The binder covered a patch of helix and loop on an HTH Mu-type domain-containing protein from Pseudomonadota. The helical part presented a tyrosine, an aspartate and a tryptophan, and the loop beside it added another tyrosine, an asparagine and two methionines. The binder was a nanobody (VHH) of 116 residues, numbered here sequentially rather than by an antibody scheme. All structures and effects on binding came from computational prediction, not from experiment.

Target sequence: MPAPVREALAQRELTAAYESRPDYQRNDYLGWIAAAKLEVTRAKRLAQMLDELARGDVYMNMIWRRRVPVR

Starting nanobody: QLQLVESGGGLVQAGGSLRLSCTASGSYHRIGWFRQGPGKEREFVAVIAASFGLTWYVDSVKGRFTISRDNAKNTLYLQMNSLKSEDTAVYYCAALVYGPDVTWYWGKGTRVTVSS

A model of the two together, with the target as the first chain:
């Protein structure tokens, strides 16, 4: 995991949310962010991952499961 | 605009097998199978990476379903074995494309009915 991604997850307190995702989602997020050729694009992709992790039920602009109730 | 065409659905007895196909009209970054059963929300069934063929399956189908690709025909397959009534659903092919925005393209779906 690139250090900027790890640091951004920690700053938003989303490390556990990321680690709870299926392997294909974690790999897709990292590959998608890394594939950006421009830094502005990479930053947008990182921000989108963080927002989707915070929401919980979204993966790459798609609802992928029912939201888990907070206890 | 990417088009996805599914085929291979039908009526099958429990314990039987079906093979679904999905032909794509162009390139994508991720592709997979989703399903929506009666009265249920849509769920991921199986996903395959565009590179290296890394696969993922929802727990309920592990060991029974196999996702694969034929790159020469730009076709995705789902081999469904040991079918159960719970597998009754409309099965959708869906592909993820990285563009200015991340976009999912969906087929119209193919119905699978598993009778007891």
């Amino acid at each position: 995991m690139p250090a900027p991604v790890r640091e951004a997850l920690a700053q938003r307190e989303l490390t556990a949310a990321y680690e709870s995702r299926p392997d294909y989602q974690r790999n897709d997020y990292l590959g998608w962010i890394a594939a950006a050729k421009l830094e502005v694009t990479r930053a947008k992709r990182l921000a989108q991952m963080l927002d989707e992790l915070a929401r919980g039920d979204v993966y790459m602009n798609m609802i992928w499961r029912r939201r888990v109730p907070v206890r | 605009q990417l088009q996805l065409v599914e085929s291979g659905g039908g009526l099958v007895q429990a314990g039987g097998s079906l093979r679904l196909s999905c032909t794509a009209s162009g390139s994508y970054h991720r592709i997979g199978w989703f399903r929506q059963g009666p009265g249920k929300e849509r769920e991921f069934v199986a996903v395959i990476a565009a590179s290296f063929g890394l696969t993922w399956y929802v727990d309920s189908v592990k060991g029974r379903f196999t996702i694969s690709r034929d790159n020469a025909k730009n076709t995705l397959y789902l081999q469904m074995n040991s079918l159960k009534s719970e597998d009754t659903a409309v099965y959708y092919c869906a592909a993820l494309v990285y563009g200015p925005d991340v976009t999912w393209y969906w087929g119209k779906g193919t119905r699978v009915t598993v009778s007891s």

In the starting model, the nanobody's CDR3 loop lay across target W32 and the Y59 to M62 stretch, while CDR1 reached target D28. Framework side chains covered target P22, Y24 and M62. Each variant was compared with the parent sequence, meaning the best design up to that point.

## Variant 1: V102E

V102E put a glutamate in CDR3, where the valine had rested against target W32, M60 and N61 and made a backbone hydrogen bond to N61. Compared with the parent sequence, the mutation was predicted to reduce affinity sharply. The complex could not be modelled reliably. A likely reason was the cost of stripping water from a carboxylate in a largely nonpolar site.

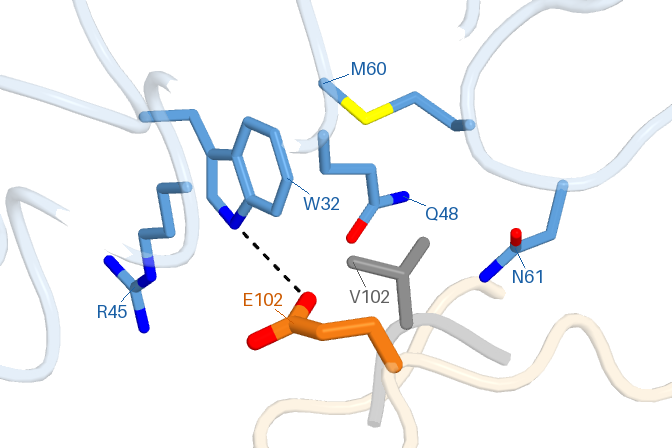
V102E near target W32, R45, Q48, M60 and N61, with the old side chain in gray, the new one in orange and target residues in blue. The close-ups each come from a single predicted structure, whose polar contacts are dashed; the text counts only contacts that most of the models share.

## Variant 2: R30G

R30G removed the CDR1 arginine side chain that formed a salt bridge with target D28. The variant gave a large loss of predicted affinity, and its placement on the target was uncertain. Glycine has neither charge nor reach, so losing the salt bridge probably mattered, perhaps along with added loop flexibility.

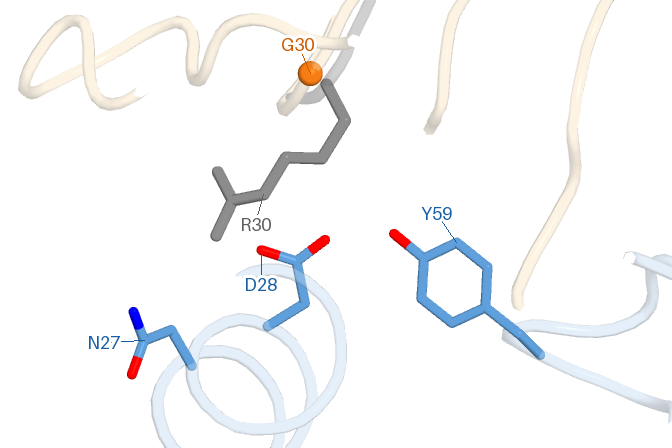
R30G, laid onto the parent's pose, with target N27, D28 and Y59.

## Variant 3: V102F

V102F exchanged the small valine beside target W32, M60 and N61 for an aromatic ring. The predicted effect on affinity was severely detrimental, and no dependable binding geometry emerged. Since phenylalanine is also hydrophobic, the result suggested that size and shape mattered here.

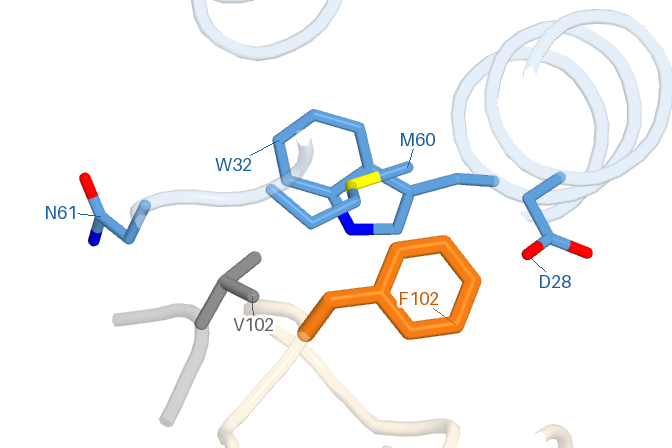
V102F with target D28, W32, M60 and N61.

## Variant 4: R30Y

R30Y put tyrosine in place of the arginine paired with target D28. Should the binder carry this mutation, its affinity was expected to fall steeply. The model could not settle on a complex. Tyrosine is large and can donate a hydrogen bond, but that apparently did not replace a positive charge facing the aspartate.

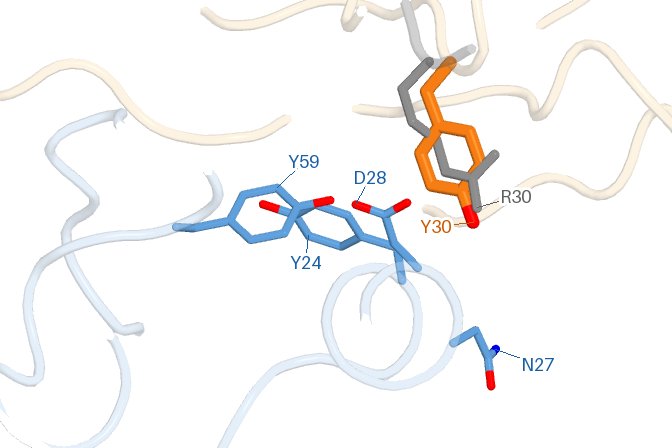
R30Y with target Y24, N27, D28 and Y59.

## Variant 5: Y98K

Y98K replaced a CDR3 tyrosine that leaned on target W32. Relative to the parent sequence, it did not appreciably alter the modelled association. The lysine still touched W32 and added a salt bridge to target D28, while binder P100 gained a backbone hydrogen bond to target R45. These gains may have been offset by the loss of the ring and the cost of partly burying a charge. The starting design remained the parent sequence.

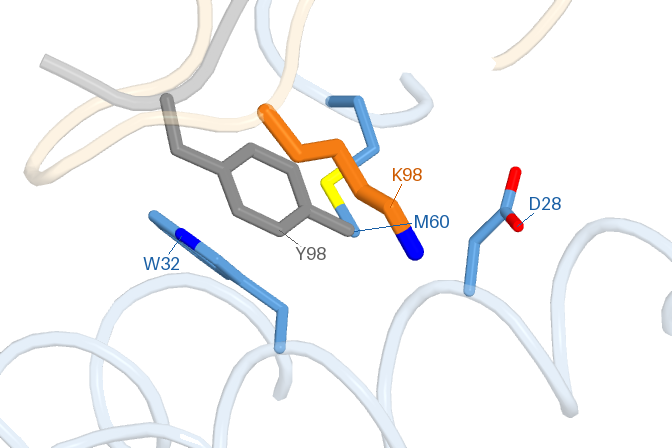
Y98K with target D28, W32 and M60.

## Variant 6: Y98M

Y98M changed the same tyrosine, next to target W32, to methionine. Compared with the parent sequence, it was predicted to enhance affinity. The methionine kept the W32 contact and also lay against target D28 and M60. Its flexible, uncharged chain probably fitted between helix and loop better than a rigid ring, without lysine's need for water. Y98M was carried forward.

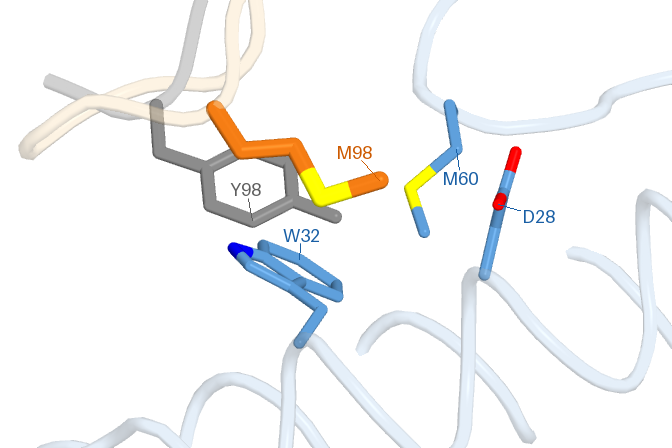
Y98M with target D28, W32 and M60.

## Variant 7: R30Y with M98 present

R30Y was tried on the new parent sequence, in which the arginine touched target Y24 as well as pairing with D28. The variant again showed a large loss of predicted affinity and yielded no trustworthy complex. The better fit at binder position 98 evidently did not make the arginine dispensable.

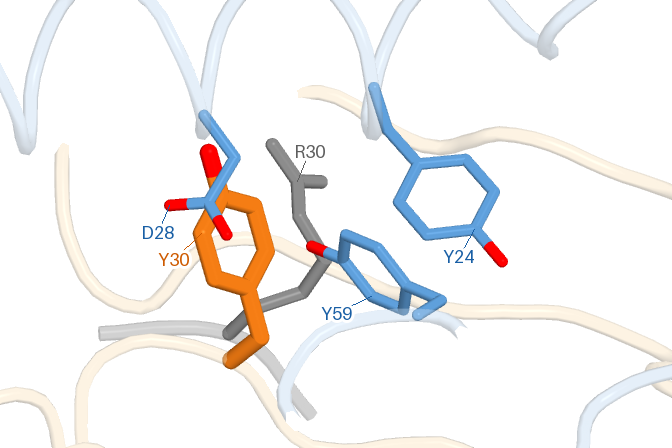
R30Y with target Y24, D28 and Y59.

## Variant 8: L96K

L96K introduced a positive charge near the start of CDR3, where leucine had contacted target M60. The computed effect on affinity was detrimental. The lysine formed a salt bridge with target D28 and both touched and hydrogen bonded to target Y59. However, it left M60, and binder M98 lost its contact with D28. With binder R30 already serving that aspartate, the new polar bonds probably did not repay the lost nonpolar packing.

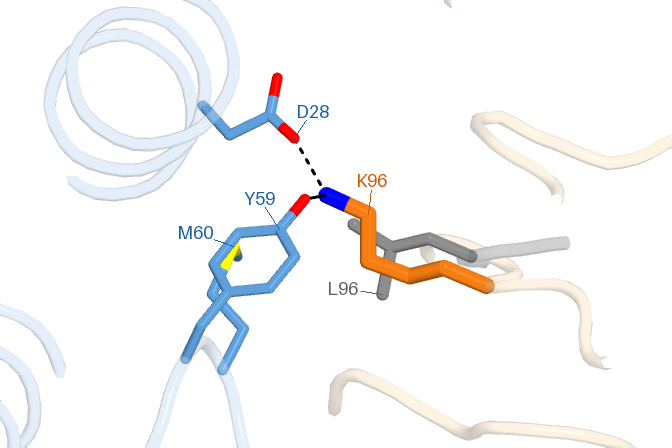
L96K with target D28, Y59 and M60.

## Variant 9: V102M

V102M lengthened the residue that, in this parent, sat against target W32 and M60 and made a backbone hydrogen bond to N61. With this mutation, the binder's affinity was expected to fall. Methionine retained both nonpolar contacts, but the hydrogen bond disappeared. The longer side chain may have nudged the backbone away, while its flexibility could explain why the penalty was milder than for phenylalanine.

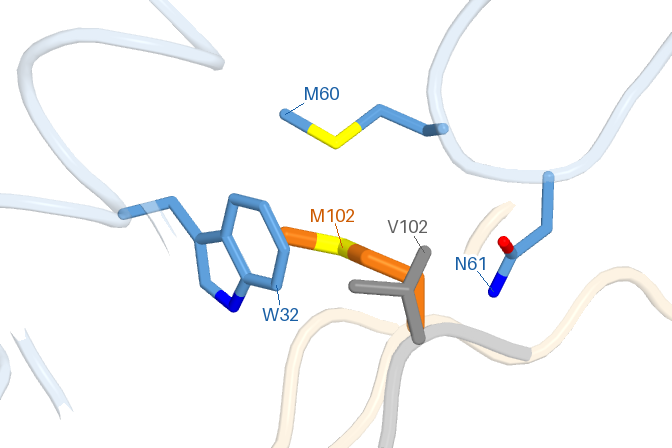
V102M with target W32, M60 and N61.

## Variant 10: V102Y

V102Y placed a phenol ring where valine met target W32 and M60 and bonded to N61. Relative to the parent sequence, it greatly weakened the predicted association. No convincing arrangement of the two proteins was found. Together with the glutamate, phenylalanine and methionine variants, this pointed to a tight site suited to a small nonpolar residue.

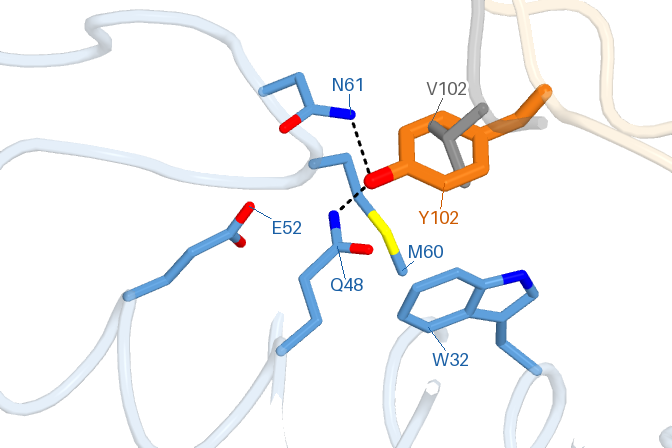
V102Y with target W32, Q48, E52, M60 and N61.

## Variant 11: G99E

G99E added an acidic side chain in the middle of CDR3, where glycine had only grazed target R45. Compared with the parent sequence, it was predicted to improve affinity. The glutamate formed a salt bridge with this helical arginine. The benefit probably came from engaging a new partner without giving up an existing contact. G99E joined Y98M in the parent sequence.

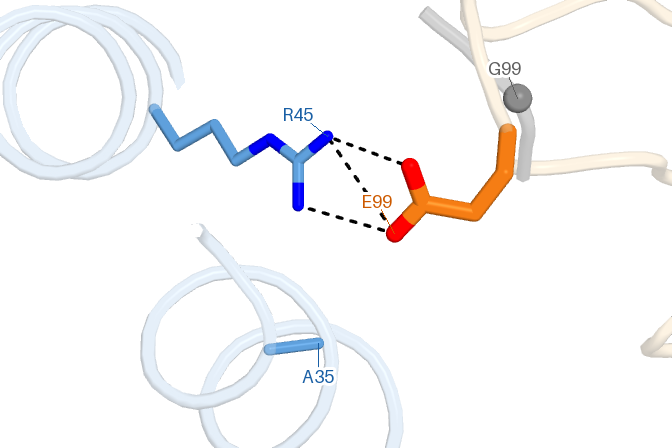
G99E with target A35 and R45.

## Variant 12: M98T

M98T shortened the side chain that spanned target D28, W32 and M60. The variant brought a loss of predicted affinity. Threonine made only glancing contact with target W32, R45 and M60. Tyrosine, lysine and methionine had all reached W32 properly, so the position appeared to need a long side chain.

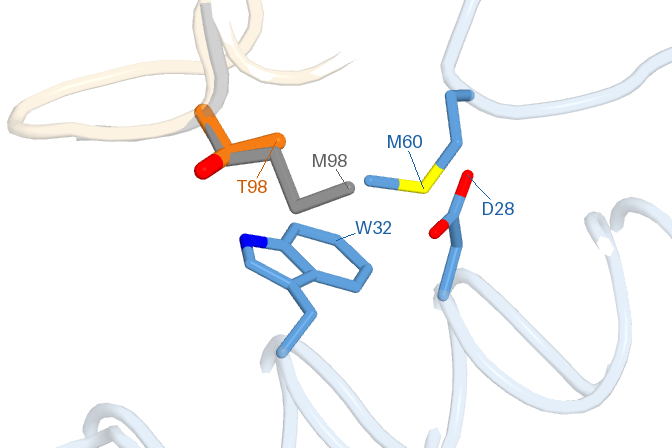
M98T with target D28, W32 and M60.

## Variant 13: V47T

V47T swapped a methyl group for a hydroxyl on the strand leading into CDR2, where valine touched target Y24. The predicted effect on affinity was beneficial. Threonine stayed against Y24, and binder F44 lost its contact with target Y59, so the contacts did not explain the gain. V47T was kept, making the parent sequence V47T/Y98M/G99E.

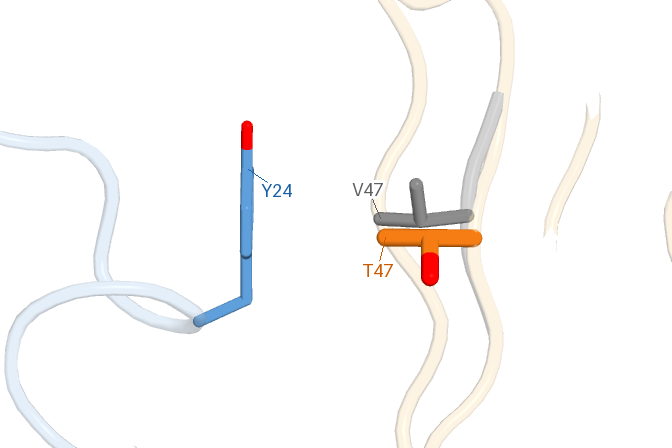
V47T with target Y24.

## Variant 14: W104M

W104M replaced a tryptophan late in CDR3 that lay against target Y59 and M62 and hydrogen bonded to the backbone of M60. Should the binder carry methionine here, its affinity was expected to drop sharply. Only the M62 contact survived. Methionine lacks both the broad face and the NH donor of the indole ring, and either loss could have contributed.

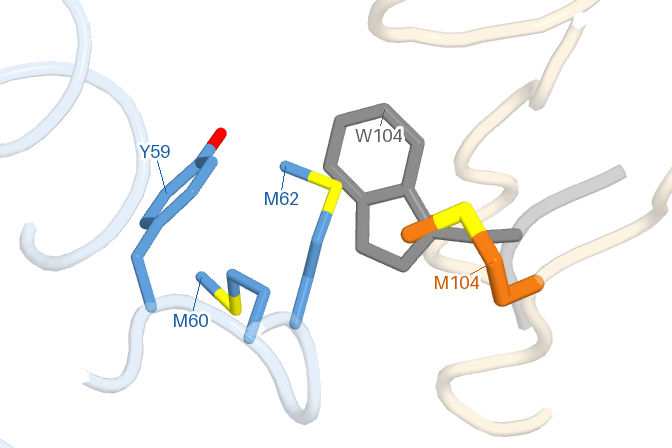
W104M with target Y59, M60 and M62.

## Variant 15: W104T

W104T put a small polar residue in place of the same tryptophan, which engaged target Y59, M60 and M62. Relative to the parent sequence, the modelled association was far weaker. Threonine touched only M62, and binder E41 also lost a contact with target R66. Although threonine can donate a hydrogen bond, it was presumably too short to reach the M60 backbone or cover Y59.

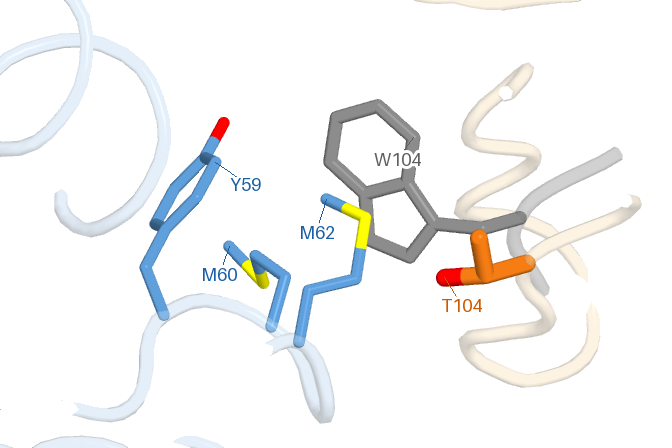
W104T with target Y59, M60 and M62.

## Variant 16: E99Y

E99Y exchanged the glutamate paired with target R45 for an aromatic residue. Compared with the parent sequence, it was predicted to reduce affinity. The tyrosine settled against target W32 and A35, and the salt bridge was gone. Glutamate had now outperformed both glycine and tyrosine, which suggested that charge pairing was worth more here than added surface.

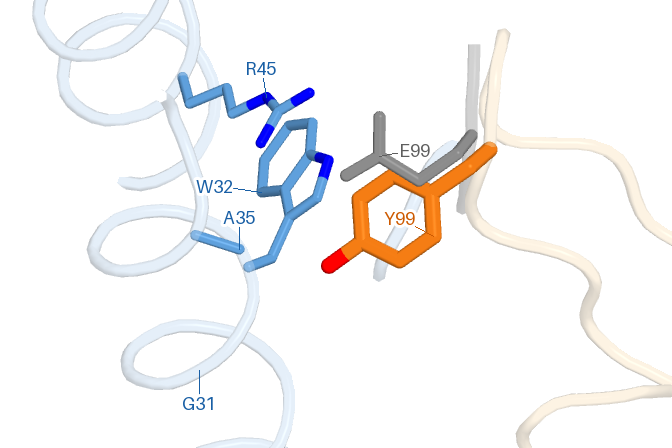
E99Y with target G31, W32, A35 and R45.

## Variant 17: W104F

W104F substituted a smaller aromatic ring for the indole that covered target Y59 and M62 and bonded to the M60 backbone. The variant gave a large loss of predicted affinity. Phenylalanine preserved the Y59 and M62 contacts but could not make the hydrogen bond, and binder M98 lost touch with target M60. All three replacements at position 104 lacked that bond, making it a likely part of tryptophan's value, although ring size may also have counted.

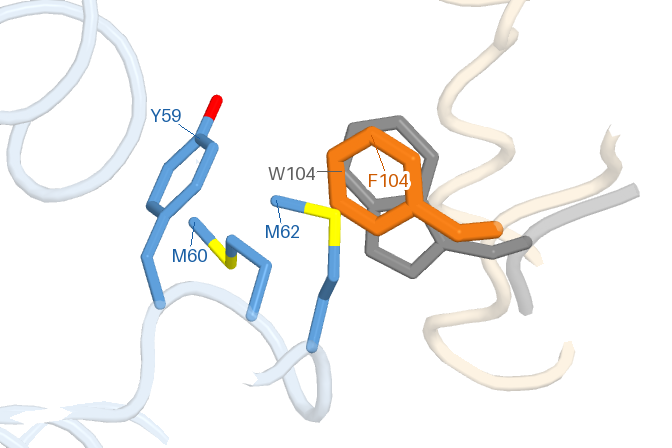
W104F with target Y59, M60 and M62.

## Variant 18: W56G

W56G removed the tryptophan side chain on the strand leaving CDR2, where it had covered target P22 and Y24. The expected effect on affinity was detrimental. Glycine kept only a faint contact with Y24, so lost ring packing was the probable cause. The penalty was smaller than those at binder W104, consistent with a supporting role for this tryptophan.

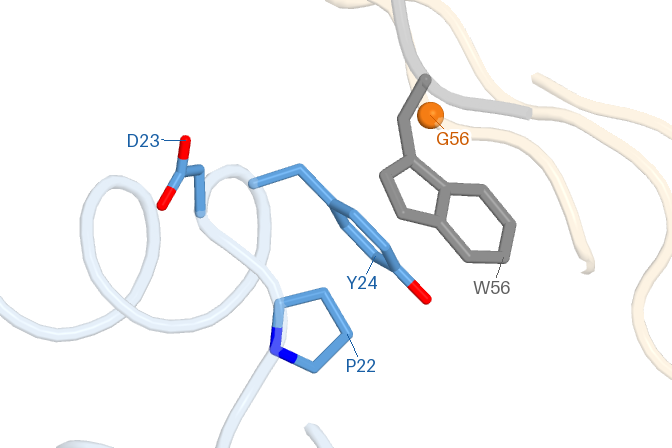
W56G with target P22, D23 and Y24.

## The resulting design

The best design was V47T/Y98M/G99E. Its interface was modelled with confidence, and its predicted binding was far better than that of the starting nanobody.

Final sequence: QLQLVESGGGLVQAGGSLRLSCTASGSYHRIGWFRQGPGKEREFVATIAASFGLTWYVDSVKGRFTISRDNAKNTLYLQMNSLKSEDTAVYYCAALVMEPDVTWYWGKGTRVTVSS

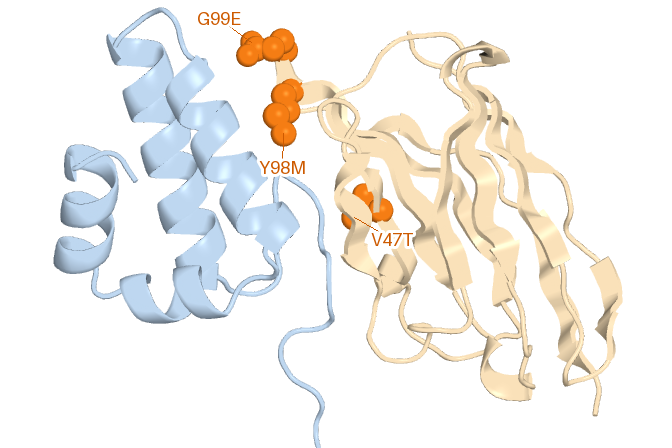
The whole final complex, with the target in pale blue, the binder in pale orange and the side chains changed by V47T/Y98M/G99E as orange spheres.

## What this target wants from a binder

The predictions depended most on three of the binder positions tested. They favored arginine at 30 to pair with target D28, and a compact valine at 102 to fit against target W32 and M60 while keeping the backbone hydrogen bond to N61. At 104 they favored tryptophan, which both covered target Y59 and M62 and bonded to the M60 backbone.

Around this core, the predictions preferred a long, flexible, nonpolar methionine at binder position 98, an acidic residue at 99 facing target R45, and leucine at 96 against target M60. Near target Y24, they favored tryptophan at 56 and, for unclear reasons, threonine over valine at 47. Binder F34, F44 and W106 also contacted target M62 but were never varied.

The predictions argued against bulk or negative charge at binder position 102, losing the charge at 30 or 99, shortening 98 or 56, and replacing the indole at 104, even with another aromatic ring. A new salt bridge was favored where it reached target R45 at no cost to packing, whereas lysines at 96 or 98, which met the already paired target D28, brought no predicted benefit.